The antibody Fv covered a surface of ADP-ribosylation/crystallin J1 formed by a helical stretch with exposed aromatic and aliphatic side chains, together with neighbouring loops bearing charged ones. All structures were predicted by computer, and the effects of mutations were calculated from their interfaces rather than measured.

Target sequence: MSSQPATTTLWRPTGPKELDLVRQSGWHAWPPRLPEQPIFYPVLNEDYAIRIARDWNVKHDGAGFVTRFEVESEFLSRYPVQQVGGRTILELWVPAEELDEFNAHIVGEIRLTHEFSHREAPVPEGEGPVAGEPAAGAPHT

Starting Fv: VH: EVQLVESGGGLVKPGGSLKLSCAASGFTFSDSAMSWVRQSPEKRLEWVATISTSGDSSYYPDSVKGRFTISRDNAKNTLYLQMSSLRSDDTAIYYCTRDSEPPLVFLYWGQGTILTVSS VL: DIVVTQSPKFMSTSAGDRVSITCKARQDDLSLINWYQQKPGQSPKLLIYRTSLRHTGVPDRFTGSGSGTDFTLTISSVQSEDVADYFCQQSNPVTSTFGAGTKLELK

A model of the two together, with the target as the first chain:
Amino acid sequence: MSSQPATTTLWRPTGPKELDLVRQSGWHAWPPRLPEQPIFYPVLNEDYAIRIARDWNVKHDGAGFVTRFEVESEFLSRYPVQQVGGRTILELWVPAEELDEFNAHIVGEIRLTHEFSHREAPVPEGEGPVAGEPAAGAPHT
Amino acid sequence: EVQLVESGGGLVKPGGSLKLSCAASGFTFSDSAMSWVRQSPEKRLEWVATISTSGDSSYYPDSVKGRFTISRDNAKNTLYLQMSSLRSDDTAIYYCTRDSEPPLVFLYWGQGTILTVSS
Amino acid sequence: DIVVTQSPKFMSTSAGDRVSITCKARQDDLSLINWYQQKPGQSPKLLIYRTSLRHTGVPDRFTGSGSGTDFTLTISSVQSEDVADYFCQQSNPVTSTFGAGTKLELK
Repeated sequence: MSSQPATTTLWRPTGPKELDLVRQSGWHAWPPRLPEQPIFYPVLNEDYAIRIARDWNVKHDGAGFVTRFEVESEFLSRYPVQQVGGRTILELWVPAEELDEFNAHIVGEIRLTHEFSHREAPVPEGEGPVAGEPAAGAPHT
Repeated sequence: EVQLVESGGGLVKPGGSLKLSCAASGFTFSDSAMSWVRQSPEKRLEWVATISTSGDSSYYPDSVKGRFTISRDNAKNTLYLQMSSLRSDDTAIYYCTRDSEPPLVFLYWGQGTILTVSS
Repeated sequence: DIVVTQSPKFMSTSAGDRVSITCKARQDDLSLINWYQQKPGQSPKLLIYRTSLRHTGVPDRFTGSGSGTDFTLTISSVQSEDVADYFCQQSNPVTSTFGAGTKLELK
């Protein structure tokens, strides 16, 4: 096994505009927050991210996406886990001014794992939820 | 500075129709989902409509579904609520809200416009 | 859907007191609690979102807490400008429901 630093898996539900900026970064970085969005919210539960992307992002943005990425666990220790609802609704609160530093501690690439559209069950839309690393081709469908 | 200014409220008879408007400034309107929230004379708050950033998707609670239509004109920075088949229990102050990203947080509210449905 | 019960309906207190307003909601893993303040003659304003985050400009005396079904807005030292109606909102990805409100008055 690798002797690399321990990492923590995080998820983020997102919309098409933010996902496009992540793609433009080469799948390495989250974009700066909009002026009125002082907090970046990665989550610690894949099902939580899926429900937001499917039910909220589709509703508000026309499409929803779930991403997954790894961050050095020691760096994350500065961010207490926040329970913001039921017991499994867990997230971190990263201040917008700290997001550049947060991005520098992402290990590997941000991966697209799920895609949702207004149809919810898109036949041929993408294979991210089921296949390994399909993210590079998803937006051109 | 975010500003949301509602207009178009008034007195309407039951069964009537009315269209509300909300002029937005101080933020990039096309980047925000928008909602209407109403407050009854008893001070009860109720969410009544949400529209996506592009305007392609809209959502309603059962209480108004089929009677209310939310829309937006991103070129004019304006949000609308078309109401039809109005009932006395639609009497309320109607607020335009700018929504935060998930889940629904009504981040900024306008001053409201008053709809009275009465015979 | 989600039924949100807010208590007390009225609260009469003295300046400087610590007060708490409770919001009880049906347990729902996806639900978040937000709090709004509405001063007399004004529209509602966001105070607390995601259970315990203060919105910009909200004084430190306002704190939100809770989990599961029981959520609390606490004002650690009530000031005269805190006379208002307070509303909790249980929100999930598809719906939003407000409590009936709490009227805070000073003696």

Binder residues are marked HC (heavy chain) or LC (light chain), unmarked residues belong to the target, and numbering is sequential along each chain. Initially, HC P102 and LC P93 lay against W56, while several HC residues surrounded H60. Salt bridges joined HC D31 to K17, HC R98 to E36, HC E101 to R12 and R33, and LC R50 to E91. Each mutant was built on and compared with the template, the best design up to that point.

## Mutant 1

HC S52L/R98I with LC T51S ranked far worse than the starting design. HC S52 had rested against H60, HC R98 had paired with E36, and LC T51 had grazed V84. The mutant could not be placed reliably on the target, so its contacts were unknown. Removing the charge opposite E36 and crowding H60 were both plausible causes.

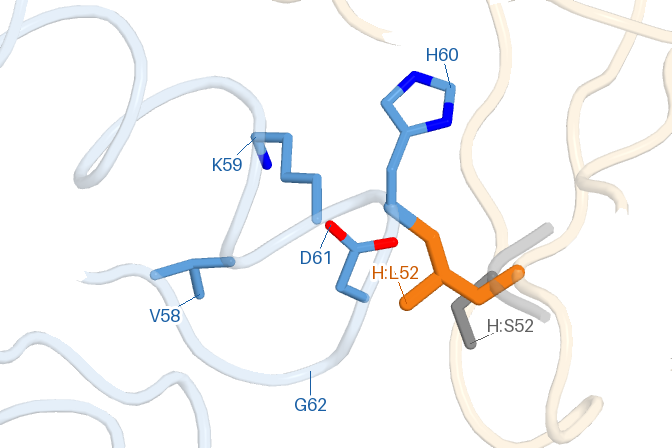
HC S52L is shown beside target residues V58 to G62, with the old side chain gray, the new one orange and the target blue. Each close-up shows one of several predicted models, with close polar atoms joined by dashes; the text goes by what most predictions agree on, which may be fewer bonds.

## Mutant 2

LC D28E/R50T/S52A was predicted to bind far worse, and no dependable binding geometry emerged. LC D28 and LC S52 had only brushed G86 and W93, respectively, whereas LC R50 had packed against Y41 and paired with E91. Threonine lacks arginine's reach and charge, making that mutation the likeliest cause, although it was not tested alone.

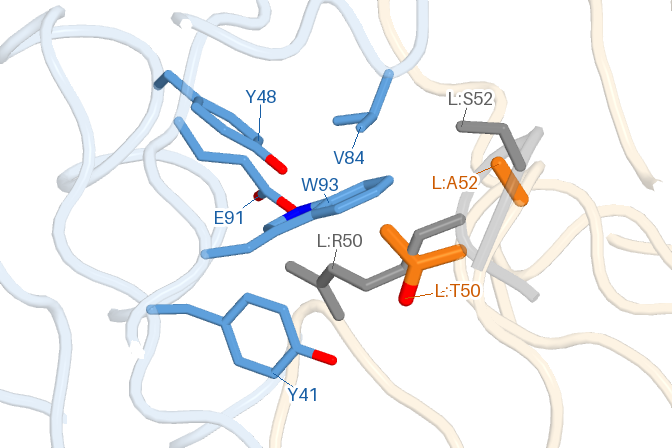
LC R50T/S52A is shown with target Y41, E91 and W93.

## Mutant 3

LC V94D raised predicted affinity and became the template. In CDR-L3, valine had made only marginal contact with D55 and K59, whereas aspartate formed a salt bridge with K59. This charge pairing probably explained the gain. HC S57 also acquired a hydrogen bond to the K59 backbone, while HC T50 lost its packing against H60.

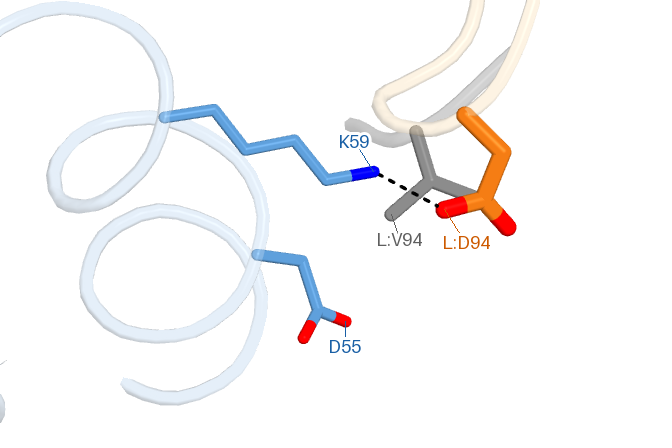
LC V94D is shown with target D55 and K59.

## Mutant 4

With HC V105M and LC N92T, the modelled interaction became much stronger, and both mutations were carried forward. Neither original residue had contacted the target consistently, and each replacement merely grazed W56. The larger changes lay elsewhere in CDR-H3: HC P102 gained packing against N57 and H60, and HC P103 against I52, although the HC S57 hydrogen bond disappeared. The pair may therefore have acted indirectly, seating the loop better against the helical surface.

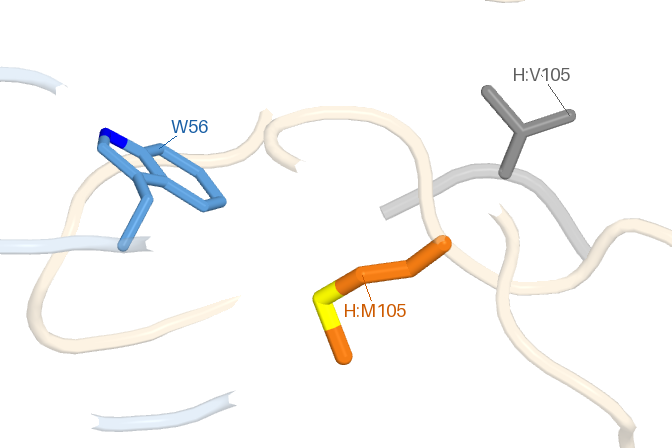
HC V105M is shown with target W56.

## Mutant 5

HC T53V with LC T51A/P93G ranked worse than the template. HC V53 preserved the main-chain hydrogen bond to H60 but packed against D61 instead of H60, and LC A51 lost a light contact with V84. LC P93 had covered D55 and W56 and hydrogen-bonded through its backbone to K59, whereas glycine only skimmed W56. Losing the proline's surface and rigidity probably outweighed new LC contacts with Q83 and G85, although its share could not be separated.

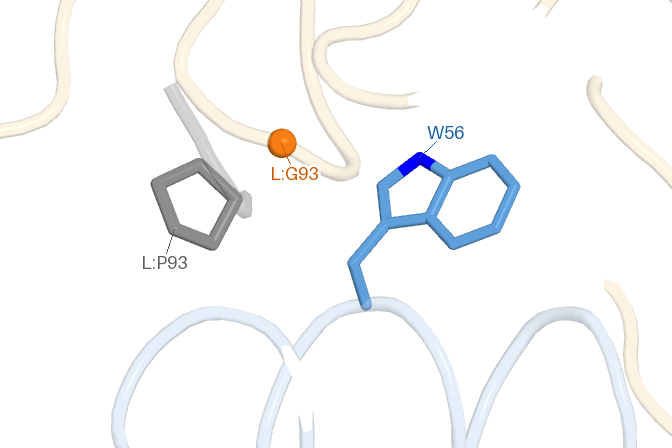
LC P93G is shown with target W56, with the old binder superimposed on the new pose.

## Mutant 6

Predicted affinity fell sharply for HC E101L with LC S52I. The glutamate had formed salt bridges with R12 and R33 and lain against Y41; leucine instead contacted W56 and H60. LC I52 packed more fully against W93 than serine had. The binder also shifted, and HC P102 left N57 and H60 for I52. The added hydrophobic contact apparently did not compensate for the lost charge pairing and displaced loop.

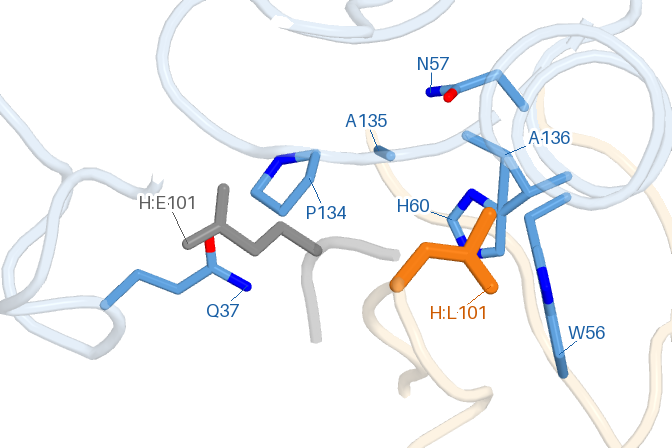
HC E101L is shown with target Q37, W56, N57 and H60.

## Mutant 7

LC L53I left the ranking essentially unchanged and was not retained. Isoleucine kept this CDR-L2 position against Y41 and W93 and also reached I39, while HC E101 lost its packing against Y41. This aromatic patch seemed to accept either aliphatic isomer.

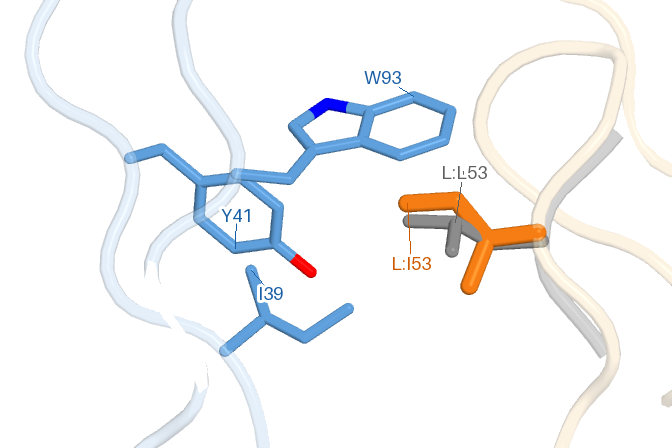
LC L53I is shown with target I39, Y41 and W93.

## Mutant 8

HC S100L/P103T with LC L32F was predicted to bind better and became the template. HC L100 exchanged serine's backbone hydrogen bond to H60 for packing against E36 and Q37, and HC T103 maintained proline's contacts with I52 and W56. In CDR-L1, LC L32 had contacted V84, whereas phenylalanine lay against I52 and W56, a nonpolar surface suited to an aromatic ring. Together, the gains apparently outweighed the loss of HC E101 contacts with R12 and Y41 and of HC L107 packing against E36.

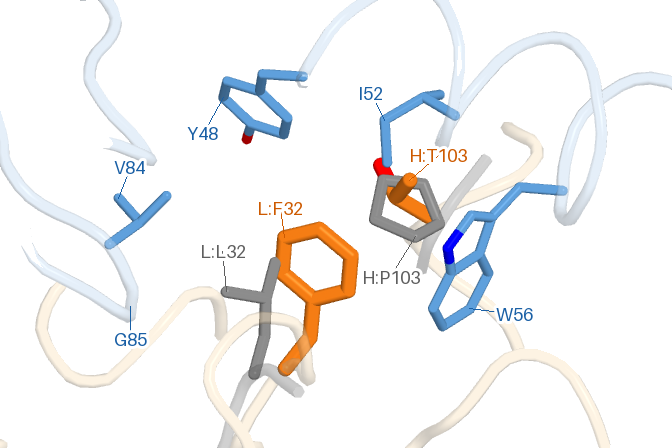
LC L32F and HC P103T are shown with target Y48, I52, W56 and V84.

## Mutant 9

HC P102L weakened the modelled interaction. Proline had fitted against W56, N57 and H60, but leucine retained only H60. HC T103 also lost its packing against I52 and W56, as did LC S91 against W56, although LC L53 gained Y41. This single mutation suggested that the proline both supplied contact and held CDR-H3 in a shape that positioned its neighbours.

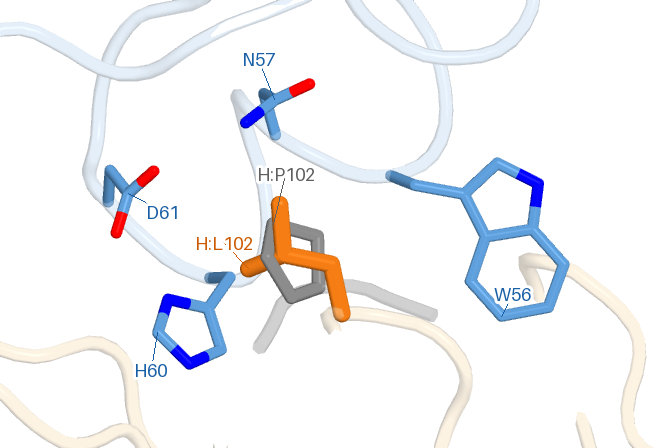
HC P102L is shown with target W56, N57, H60 and D61.

## Mutant 10

HC T103F with LC R50I ranked much worse. Phenylalanine contacted I52 and W56, as threonine had. LC I50 stayed against Y41 and reached V84 but could not pair with E91. Elsewhere, HC E101 lost its salt bridge to R33 and approached the similarly charged D61. Poorer electrostatics probably contributed, although either mutation could have caused the rearrangement.

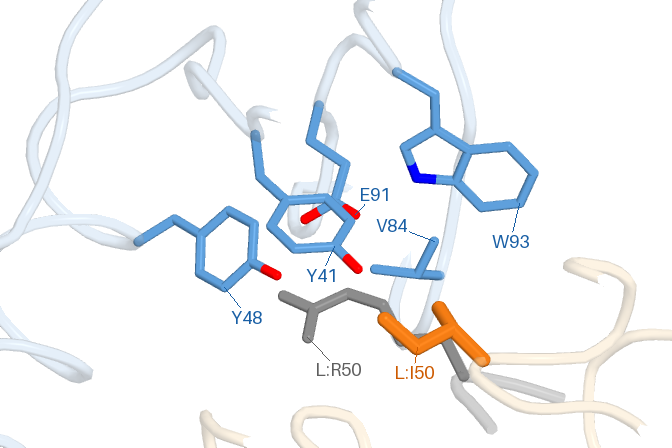
LC R50I is shown with target Y41, V84 and E91.

## Mutant 11

Predicted affinity held about level with HC S57T, and the template was kept. The added methyl group turned a glancing contact with H118 into packing, with no other contact changes. This CDR-H2 contact appeared to contribute little.

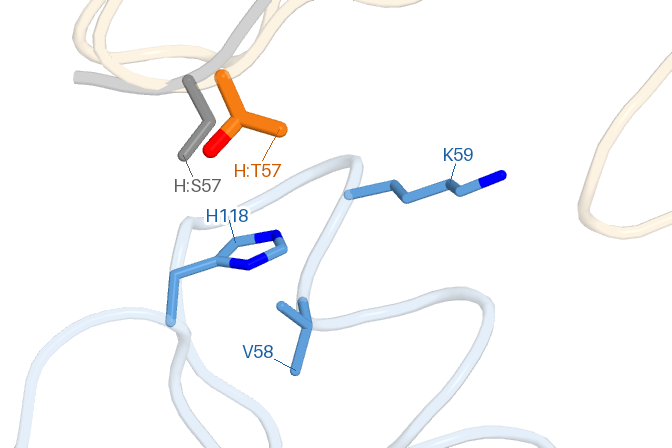
HC S57T is shown with target V58, K59 and H118.

## Mutant 12

HC L100M with LC F32M was predicted to bind worse. HC M100 kept Q37 but lost E36, and LC M32 lay against Y48 and V84 instead of I52 and W56. HC P102 gained I52 but lost its packing against N57 and H60. The flexible methionines may have fitted less well than the branched and aromatic side chains they replaced, but their individual effects were unresolved.

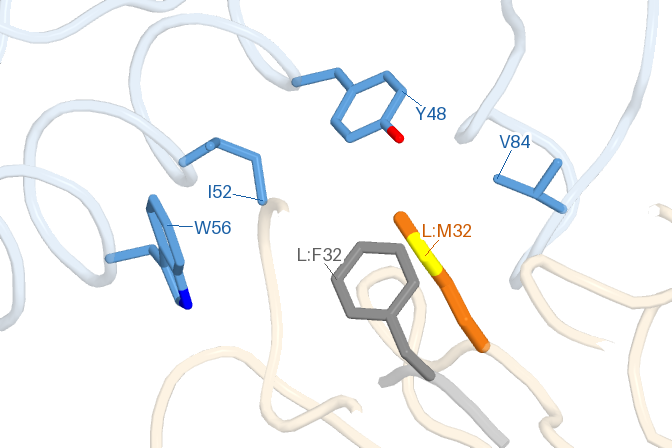
LC F32M is shown with target Y48, I52, W56 and V84.

## Mutant 13

For HC Y59H with LC T92V/P93N, the modelled interaction became far weaker. HC Y59 had packed against K59 and hydrogen-bonded to H118, whereas the shorter histidine only brushed K59 and H60. LC V92 lost a faint contact with W56, and LC N93 gave up proline's packing against D55 and W56 and its backbone hydrogen bond, scarcely reaching K59. New CDR-H2 contacts with K59 and H60 evidently did not offset these combined losses.

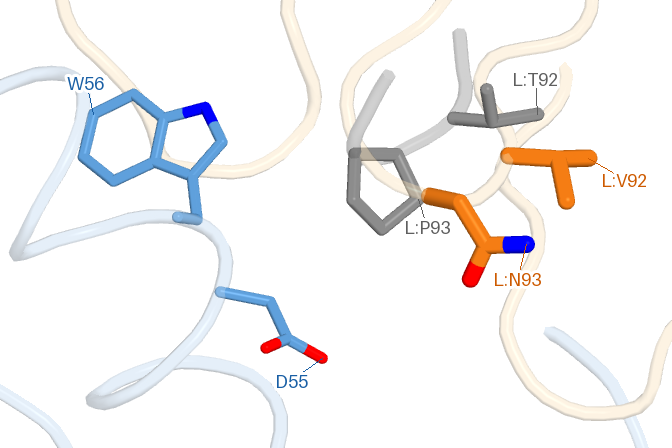
LC T92V/P93N is shown with target D55 and W56.

## Mutant 14

HC L100S/T103G with LC D94P lowered predicted affinity. The smaller HC residues barely reached the target, with serine grazing E36 and Q37 and glycine retaining only a trace of contact with W56. LC P94 packed against K59, which the aspartate only lightly touched in this template. HC P102 again lost N57 and H60, so reduced CDR-H3 packing seemed a likelier cause than removal of the LC charge.

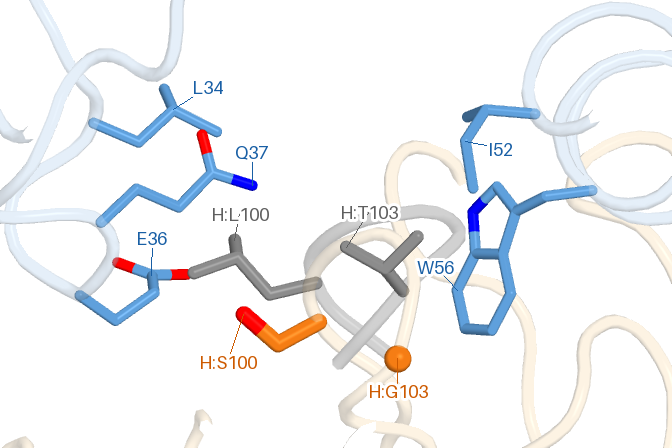
HC L100S/T103G is shown with target E36, Q37, I52 and W56.

## Final design and target preferences

The best design was mutant 8, which carried HC S100L/P103T/V105M and LC L32F/N92T/V94D. It ranked far better than the starting Fv, and its interface was predicted with confidence.

Final Fv: VH: EVQLVESGGGLVKPGGSLKLSCAASGFTFSDSAMSWVRQSPEKRLEWVATISTSGDSSYYPDSVKGRFTISRDNAKNTLYLQMSSLRSDDTAIYYCTRDLEPTLMFLYWGQGTILTVSS VL: DIVVTQSPKFMSTSAGDRVSITCKARQDDLSFINWYQQKPGQSPKLLIYRTSLRHTGVPDRFTGSGSGTDFTLTISSVQSEDVADYFCQQSTPDTSTFGAGTKLELK

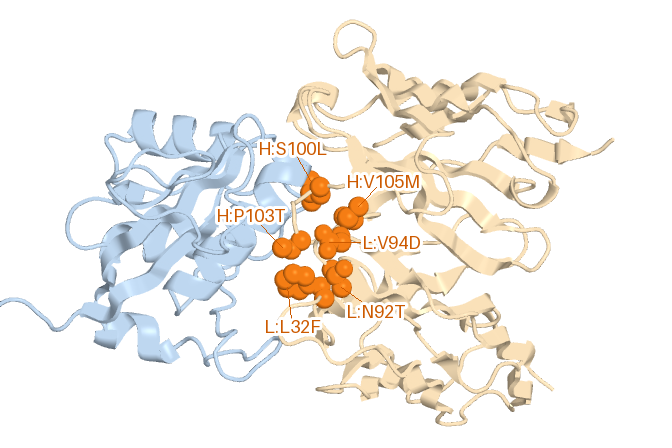
The final complex is shown with the target pale blue, the binder pale orange and side chains differing from the start as orange spheres.

The predictions favored close packing over I52, W56 and H60, with prolines at HC 102 and LC 93, an aromatic ring at LC 32 and a compact threonine or proline at HC 103. Leucines at LC 30 and HC 100 extended this coverage to Y48 and to E36 and Q37, respectively. Of these positions, only HC 102 was tested alone. HC M105 and LC T92 were strongly favored as a pair despite little direct contact.

Around this core, the models favored complementary charges: HC D31 opposite K17, HC R98 opposite E36, HC E101 opposite R33, LC D29 opposite R51 and LC R50 opposite E91. Aspartate at LC 94 helped when introduced, although its salt bridge did not persist. HC Y59 spanned K59 and H118, while LC 53 and HC 57 tolerated conservative changes. The predictions argued against combinations that replaced HC R98, HC E101 or LC R50 with uncharged residues or shrank the CDR-H3 packing side chains, and against removing proline from HC 102 or LC 93.